# Fitting an antibody to spore germination protein PE

An arginine on a helix near the N terminus of spore germination protein PE meets a pair of aspartates on an antibody Fv. Beside this helix, strands and loops of the target offer a mix of polar and hydrophobic groups.

Target: MSRRAFERLLIHRCSFIKKGVIIGKDSYNRNIYGDLPIHDVHCRFDTVRKKVVNTDKSVDIVEQNILFVLPSQHISDSMQVSNIKTPDGITIVSGVFDIEGKSPQYSRKRLHHFEFELKKVHTNG

Starting design: VH: QVQLQQSGPRLVRPSQTLSLTCAISGDSITNRYSFWSWIRQSPSRGLEWLGRTLYSVLWTNDYAVSVKSRITVNPDTSRNQFTLQLNSVTPEDTALYYCARASFEEYDGAFAYWGQGTLVTVSS VL: QSALTQPASVSGSPGQSITISCTGTSSDLGDDNLVSWYQQHPDKAPKVLLYDDSKRPSGVSSRFSGSKSGNTASLTISGLQAEDQADYHCSSMPSPSYVVFGGGTKLTVL

Here is the predicted structure of the unmutated complex.
Amino acid sequence: MSRRAFERLLIHRCSFIKKGVIIGKDSYNRNIYGDLPIHDVHCRFDTVRKKVVNTDKSVDIVEQNILFVLPSQHISDSMQVSNIKTPDGITIVSGVFDIEGKSPQYSRKRLHHFEFELKKVHTNG
Amino acid sequence: QVQLQQSGPRLVRPSQTLSLTCAISGDSITNRYSFWSWIRQSPSRGLEWLGRTLYSVLWTNDYAVSVKSRITVNPDTSRNQFTLQLNSVTPEDTALYYCARASFEEYDGAFAYWGQGTLVTVSS
Amino acid sequence: QSALTQPASVSGSPGQSITISCTGTSSDLGDDNLVSWYQQHPDKAPKVLLYDDSKRPSGVSSRFSGSKSGNTASLTISGLQAEDQADYHCSSMPSPSYVVFGGGTKLTVL
């Protein structure tokens, strides 16, 4: 698949959240830390079914959340993902996600795109 | 092999709704890398892409601006088919209608599979 | 009015080479766009001839070649044969949500 064809698959938008960046100074000249979002990143969110063989040899079907993105110097697997939506702003899946895995995909020995394995962040309560 | 079989009426009166069906074999309508389009052809306009449906978490429909107010493309997963509805037709909607399948896994999203075509005449 | 502009007709003699142009705006047919070409014989559905500007599907003769420069894509048919007499359509996908076609070119083999 060419990179231009892959870009035509990116029908969704999301936000990447860089945690714990310096966002300013308080009145005592101390750093104020906050989150820095990167909005409207072109992406594709999909759920892939995986067959998992358990230790008792039973087989489960597990759904895995995968985010497809182009490489960018502003995006890393240390960030969280949220606000996964259509370009029109319709939410596709709610919540905040951690990136648990990063799979670089190559075409003709060149980096083509990333596939991020997402896990939903759950709050107690 | 992917095959597309069209069905539907060939004569529609002005102001009525044009409805066509495209049955799919050899692929699933929920294949996340395929998109399912309607394309029409007339002597005056050549080939004209009307719209598509595709499945990725949700069904996504995209329509050409020229028909956006009148068109609906509906998937039917139980029958592995999709339909075209074009409301409020006029004689200018007379054309040869094709359904077509493209896949980003095959020929980078070019339309490699086409239905047989249905000539729809809009006349009183 | 088609989004992509093609000549209405082109003609050539057997054995010659011909070129069919397809021109659009930079948004419709610029460097980031994928161009496909379709051959259509009378009373038949279009058949994909080229994709990704210049790539040939399996079973398509190497006599068919494509290129793109600026906002113009070109289909070249070398060694013209009688069976090449058909309509030729260019197509582009300017965004993930939209597909455009040229007006079509009738090739006559004299």

That arginine is target R4. Antibody residues are marked VH or VL and numbered sequentially along each chain. All structures and binding effects here come from computational prediction, not laboratory measurement. Each design is compared with the parent, the best design so far.

## Design 1

VH S56 hydrogen-bonds to target R44, D46 and the F45 backbone. VL K55 lies near the like-charged target R108, and VL S95 grazes target R8. Is there any binding penalty from VH S56→P, VL K55→I and VL S95→T?

Result: Yes, a large predicted penalty. No reliable pose emerges. Proline lacks serine's hydroxyl and restricts the backbone, which may disrupt CDR-H2, although the other swaps could share the blame.

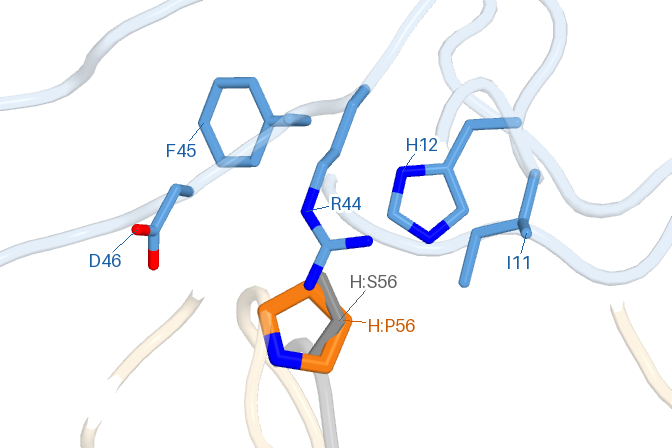
VH S56→P, with the old side chain gray, the new one orange, and target residues including R44, F45 and D46 blue. Each close-up shows one of several predicted models, with close polar atoms joined by dashes; the description keeps to bonds found in a majority of the models.

## Design 2

VH Y33 rests against target L9, and VH F104 against target R8 and L9. What is the expected binding outcome of VH Y33→R with VH F104→M?

Result: Probably much weaker binding. The antibody cannot be placed with confidence. Removing both rings plausibly strips hydrophobic cover from target L9, while adding positive charge to an arginine-rich site.

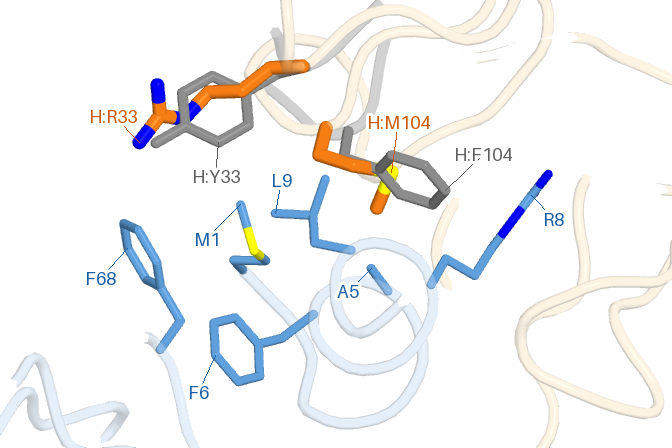
VH Y33→R and VH F104→M beside target A5, R8, L9 and F68.

## Design 3

VH D108, in CDR-H3, hydrogen-bonds to target S2 and touches A5; VL L34 lies against target R4 and A5. Do VH D108→Y and VL L34→K bring a gain in affinity?

Result: No, predicted affinity falls sharply. The pose is uncertain, but tyrosine may crowd the target's N terminus, and lysine may repel its R4.

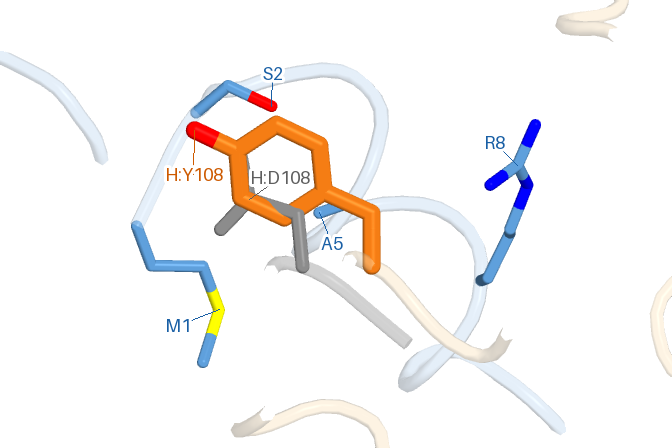
VH D108→Y near target M1, S2, A5 and R8.

## Design 4

VH Y33 contacts target L9, and VH L58 contacts target I92. Does a design with VH Y33→F and VH L58→I retain, exceed or fall short of the parent's binding?

Result: It is predicted to exceed it, and becomes the parent. Both residues keep their partners, while hydrogen bonds from VH R32 to target T47 and VL D31 to target R4 disappear. These contacts do not explain the gain.

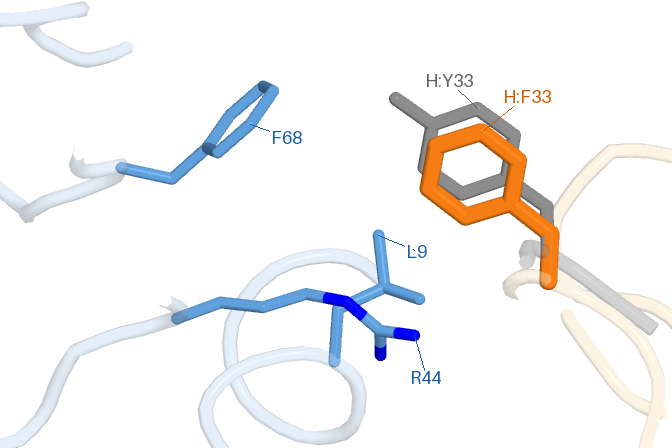
VH Y33→F with target L9, R44 and F68.

## Design 5

VL N33, in CDR-L1, hydrogen-bonds through its backbone to target R4. Does VL N33→L carry any binding penalty?

Result: Yes, the computed penalty is severe. No dependable pose remains. Leucine has the same backbone groups, so the trouble probably lies in fitting its bulky, nonpolar side chain into this loop.

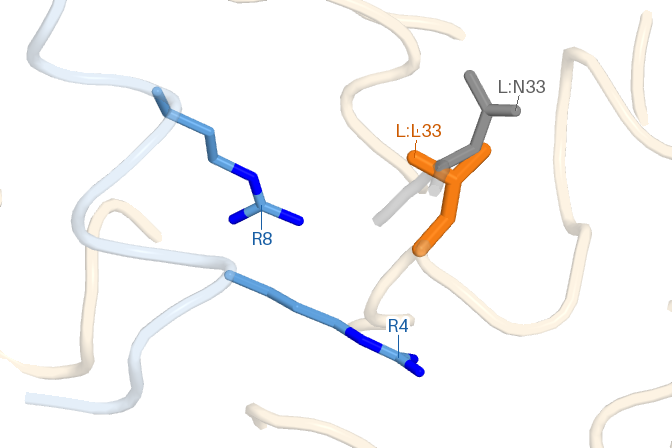
VL N33→L near target R4 and R8.

## Design 6

VH R32, in CDR-H1, lies against target D46 in a salt bridge, and its backbone hydrogen-bonds to target R44. What should VH R32→D do to binding?

Result: Binding is expected to drop steeply. The new contacts are unresolved, but reversing the charge likely turns attraction to target D46 into repulsion.

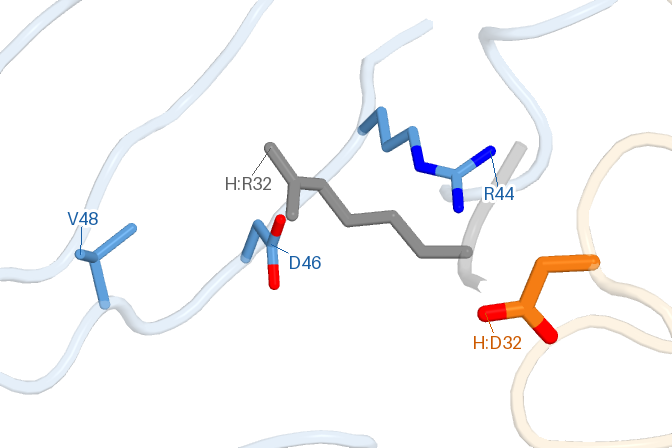
VH R32→D beside target R44, D46 and V48.

## Design 7

VH S56 hydrogen-bonds to target R44 and D46. VL D52 hydrogen-bonds to target S2 and forms a salt bridge with R4. Do VH S56→R and VL D52→Y raise affinity?

Result: No, they greatly reduce modelled affinity. No trustworthy pose is found. Tyrosine cannot keep the salt bridge, and arginine may be too large and positive beside target R44; either could be responsible.

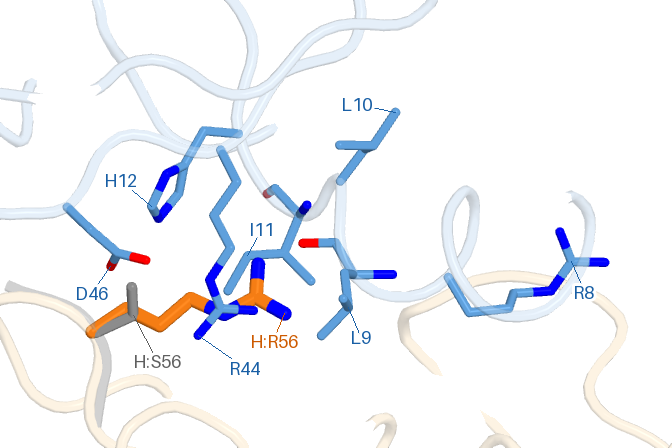
VH S56→R laid onto the parent's pose, near target I11, H12, R44 and D46.

## Design 8

VH V57 touches target F45, the VL N33 backbone bonds to target R4, and VL V99 has no steady target partner. With VH V57→M, VL N33→A and VL V99→W, does binding match, surpass or trail the parent's?

Result: Predicted binding surpasses it, and all three swaps carry forward. VH M57 spreads across target F45, D46, T47 and I92, though VH S56 loses its bond to D46. VL W99 still lacks a steady contact. VL A33 keeps the backbone bond, suggesting that leucine's problem there is bulk or shape. Methionine's reach may explain the gain, but no swap is isolated.

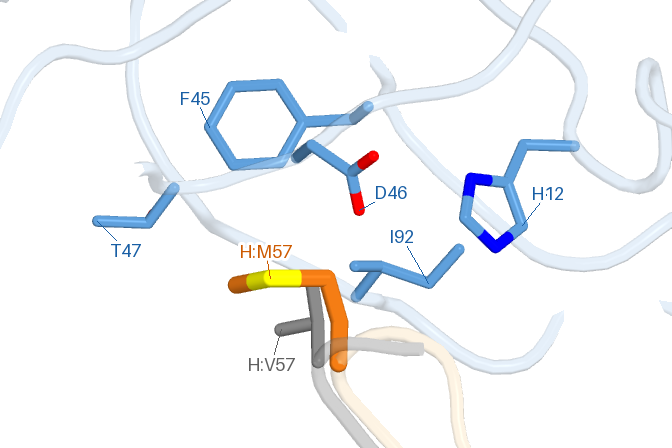
VH V57→M with target F45, D46, T47 and I92.

## Design 9

VH R32 pairs with target D46 and bonds through its backbone to the like-charged target R44, which also hydrogen-bonds to VH S56. Is there a binding cost to VH R32→H with VH S56→K?

Result: Yes, a heavy predicted cost. The complex has no convincing arrangement. Histidine, shorter and mostly neutral, may lose the salt bridge, while lysine probably repels target R44.

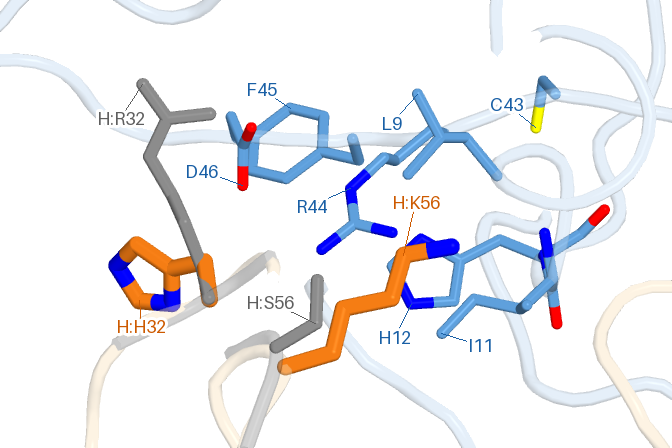
VH R32→H and VH S56→K laid onto the parent's pose, near target R44, F45 and D46.

## Design 10

VH L54, in CDR-H2, leans on target I11. What binding outcome is expected from VH L54→T?

Result: Probably improved binding, making this the parent. Threonine only brushes target I11, but VH F33 now reaches target F68, and VH S56 trades its bond to target R44 for bonds to D46 and the F45 backbone. VH R32 loses its salt bridge and backbone bond. The smaller residue may let neighboring loops settle differently.

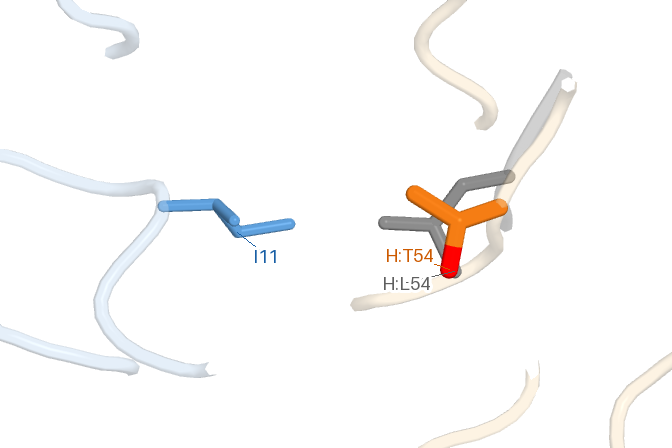
VH L54→T beside target I11.

## Design 11

VH F33 sits against target L9, R44 and F68, and the backbone of VL P94, in CDR-L3, bonds to target R8. Do VH F33→Y and VL P94→L increase affinity?

Result: No, they lower predicted affinity. VH Y33 keeps only target L9. VL L94 scarcely reaches target R8, and VL L34 and VL P96 lose their packing against it. New hydrogen bonds from VH R32 to target R44 and VL S97 to the target R8 backbone apparently do not compensate. Proline may help hold the loop's shape.

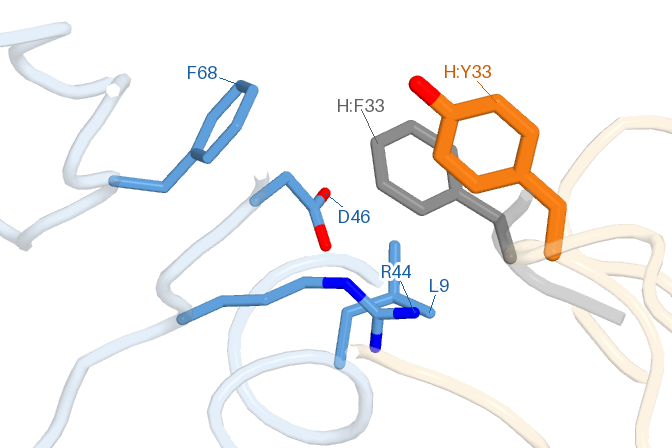
VH F33→Y near target L9, R44, D46 and F68.

## Design 12

VH F33 covers target L9, R44 and F68, while VL D31 skims target R4. Does a design with VH F33→E and VL D31→W retain, exceed or fall short of the parent's binding?

Result: It falls far short in predicted binding. VH E33 merely grazes target M1, L9 and R44, and VL W31 still only skims target R4. VH R32 regains its salt bridge to target D46, but the lost aromatic packing likely matters more.

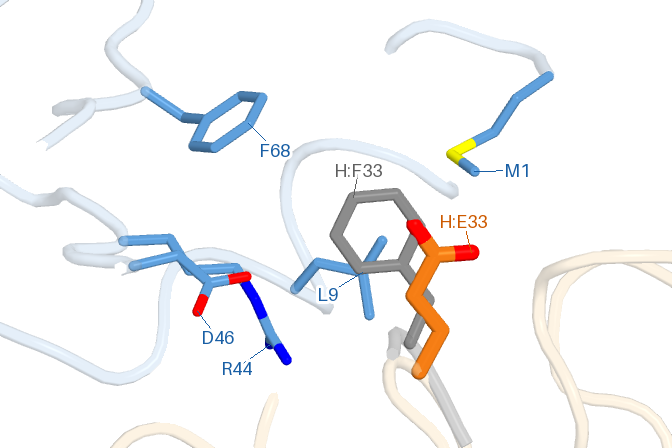
VH F33→E with target M1, L9, R44 and F68.

## Design 13

VH T54 makes only glancing contact with target I11. Any binding penalty from VH T54→A?

Result: Yes, a penalty is predicted. Alanine has no steady target contact, VH F33 loses target R44 and F68, and VH D108 loses target M1, although VH R32 and VH S56 recover polar contacts. Threonine outperforms both leucine and alanine, perhaps through its intermediate size or its hydroxyl.

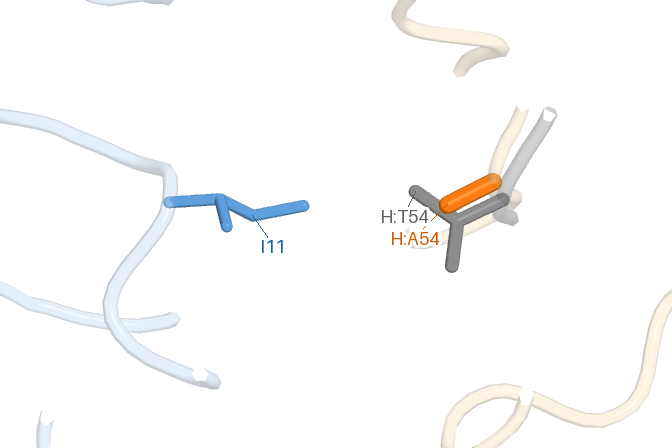
VH T54→A beside target I11.

## Design 14

The ring of VH F33 meets target L9, R44 and F68. What is the expected effect of VH F33→Y alone?

Result: Probably little change in binding, so the parent stays. Tyrosine keeps only target L9, but VH R32 regains its bonds to target R44 and D46, possibly compensating. This points to VL P94→L as the costly swap in design 11.

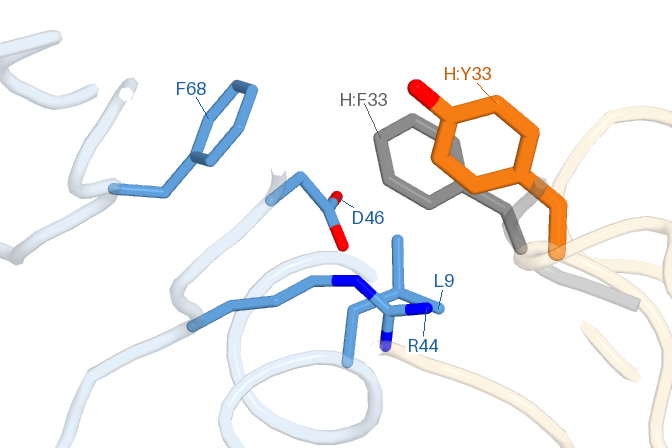
VH F33→Y with target L9, R44, D46 and F68.

## Design 15

VH F35, in CDR-H1, presses against target L9. Is VH F35→Y a gain-of-affinity swap?

Result: No, computed affinity is about the same, and the swap is not kept. Tyrosine preserves the packing and adds a hydrogen bond to the target R8 backbone, which may only repay the cost of taking its hydroxyl out of water.

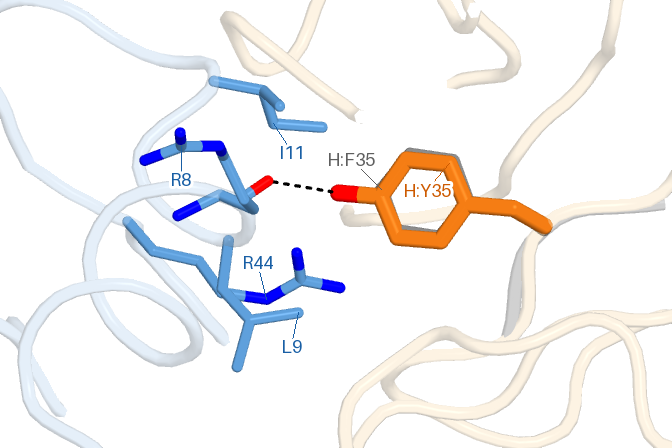
VH F35→Y near target R8, L9, I11 and R44.

## Design 16

VH F33 contacts target L9, R44 and F68; VH M57 spans target F45, D46, T47 and I92. With VH F33→W and VH M57→T, is the parent's binding retained, exceeded or weakened?

Result: Predicted binding is roughly retained, and the parent stays. VH W33 holds target L9 and F68. VH T57 touches target F45 and I92 and hydrogen-bonds to the F45 backbone, while VH R32 and VH S56 regain bonds to target R44. Polar gains may balance the lost packing.

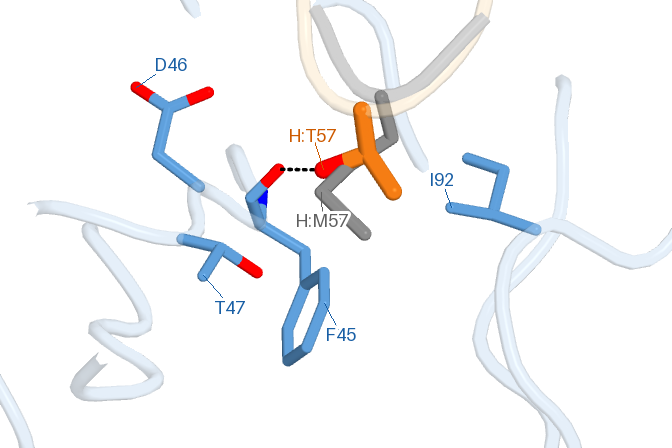
VH M57→T with target F45, D46, T47 and I92.

## What the target wants

Design 10 is the best overall, carrying Y33→F, L54→T, V57→M and L58→I in VH, and N33→A and V99→W in VL. It is predicted to bind far better than the starting design, with moderate confidence in the modelled interface.

Final design: VH: QVQLQQSGPRLVRPSQTLSLTCAISGDSITNRFSFWSWIRQSPSRGLEWLGRTTYSMIWTNDYAVSVKSRITVNPDTSRNQFTLQLNSVTPEDTALYYCARASFEEYDGAFAYWGQGTLVTVSS VL: QSALTQPASVSGSPGQSITISCTGTSSDLGDDALVSWYQQHPDKAPKVLLYDDSKRPSGVSSRFSGSKSGNTASLTISGLQAEDQADYHCSSMPSPSYWVFGGGTKLTVL

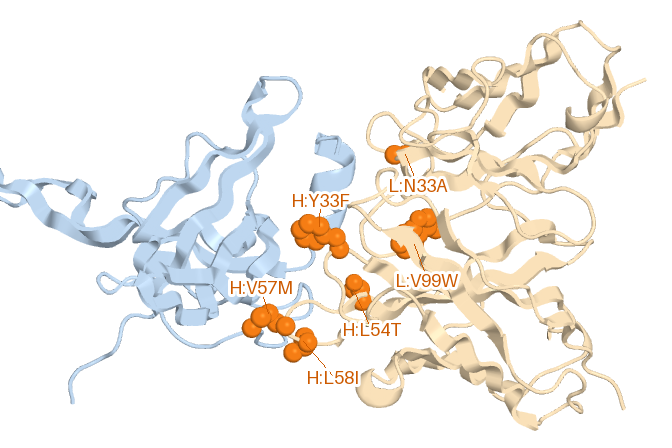
The final complex, with the target pale blue, the antibody pale orange and side chains that differ from the start as orange spheres.

At the target's helix, the predictions favor acidic VL D52 and VL D53 facing R4, nonpolar VL L34 alongside, and VH D108 near target S2. Backbone groups of CDR-L1 and CDR-L3 hold target R4 and R8, apparently helped by a compact residue at VL 33 and proline at VL 94. Aromatic rings at VH 33, 35 and 104 surround target L9, with some freedom in the choice of ring at the first two.

Around target F45, D46 and I92, they favor small, polar VH S56 beside hydrophobic VH M57 and VH I58, with threonine at VH 54 near target I11. Threonine also appears workable at VH 57, at least alongside VH W33.

The predictions argue against aspartate at VH 32, alanine at VH 54, and leucine at VL 33 or VL 94. Less certainly, because these swaps come in combinations, they disfavor charge at VH 33, proline or long basic side chains at VH 56, lysine at VL 34, and tyrosine in place of VH D108 or VL D52.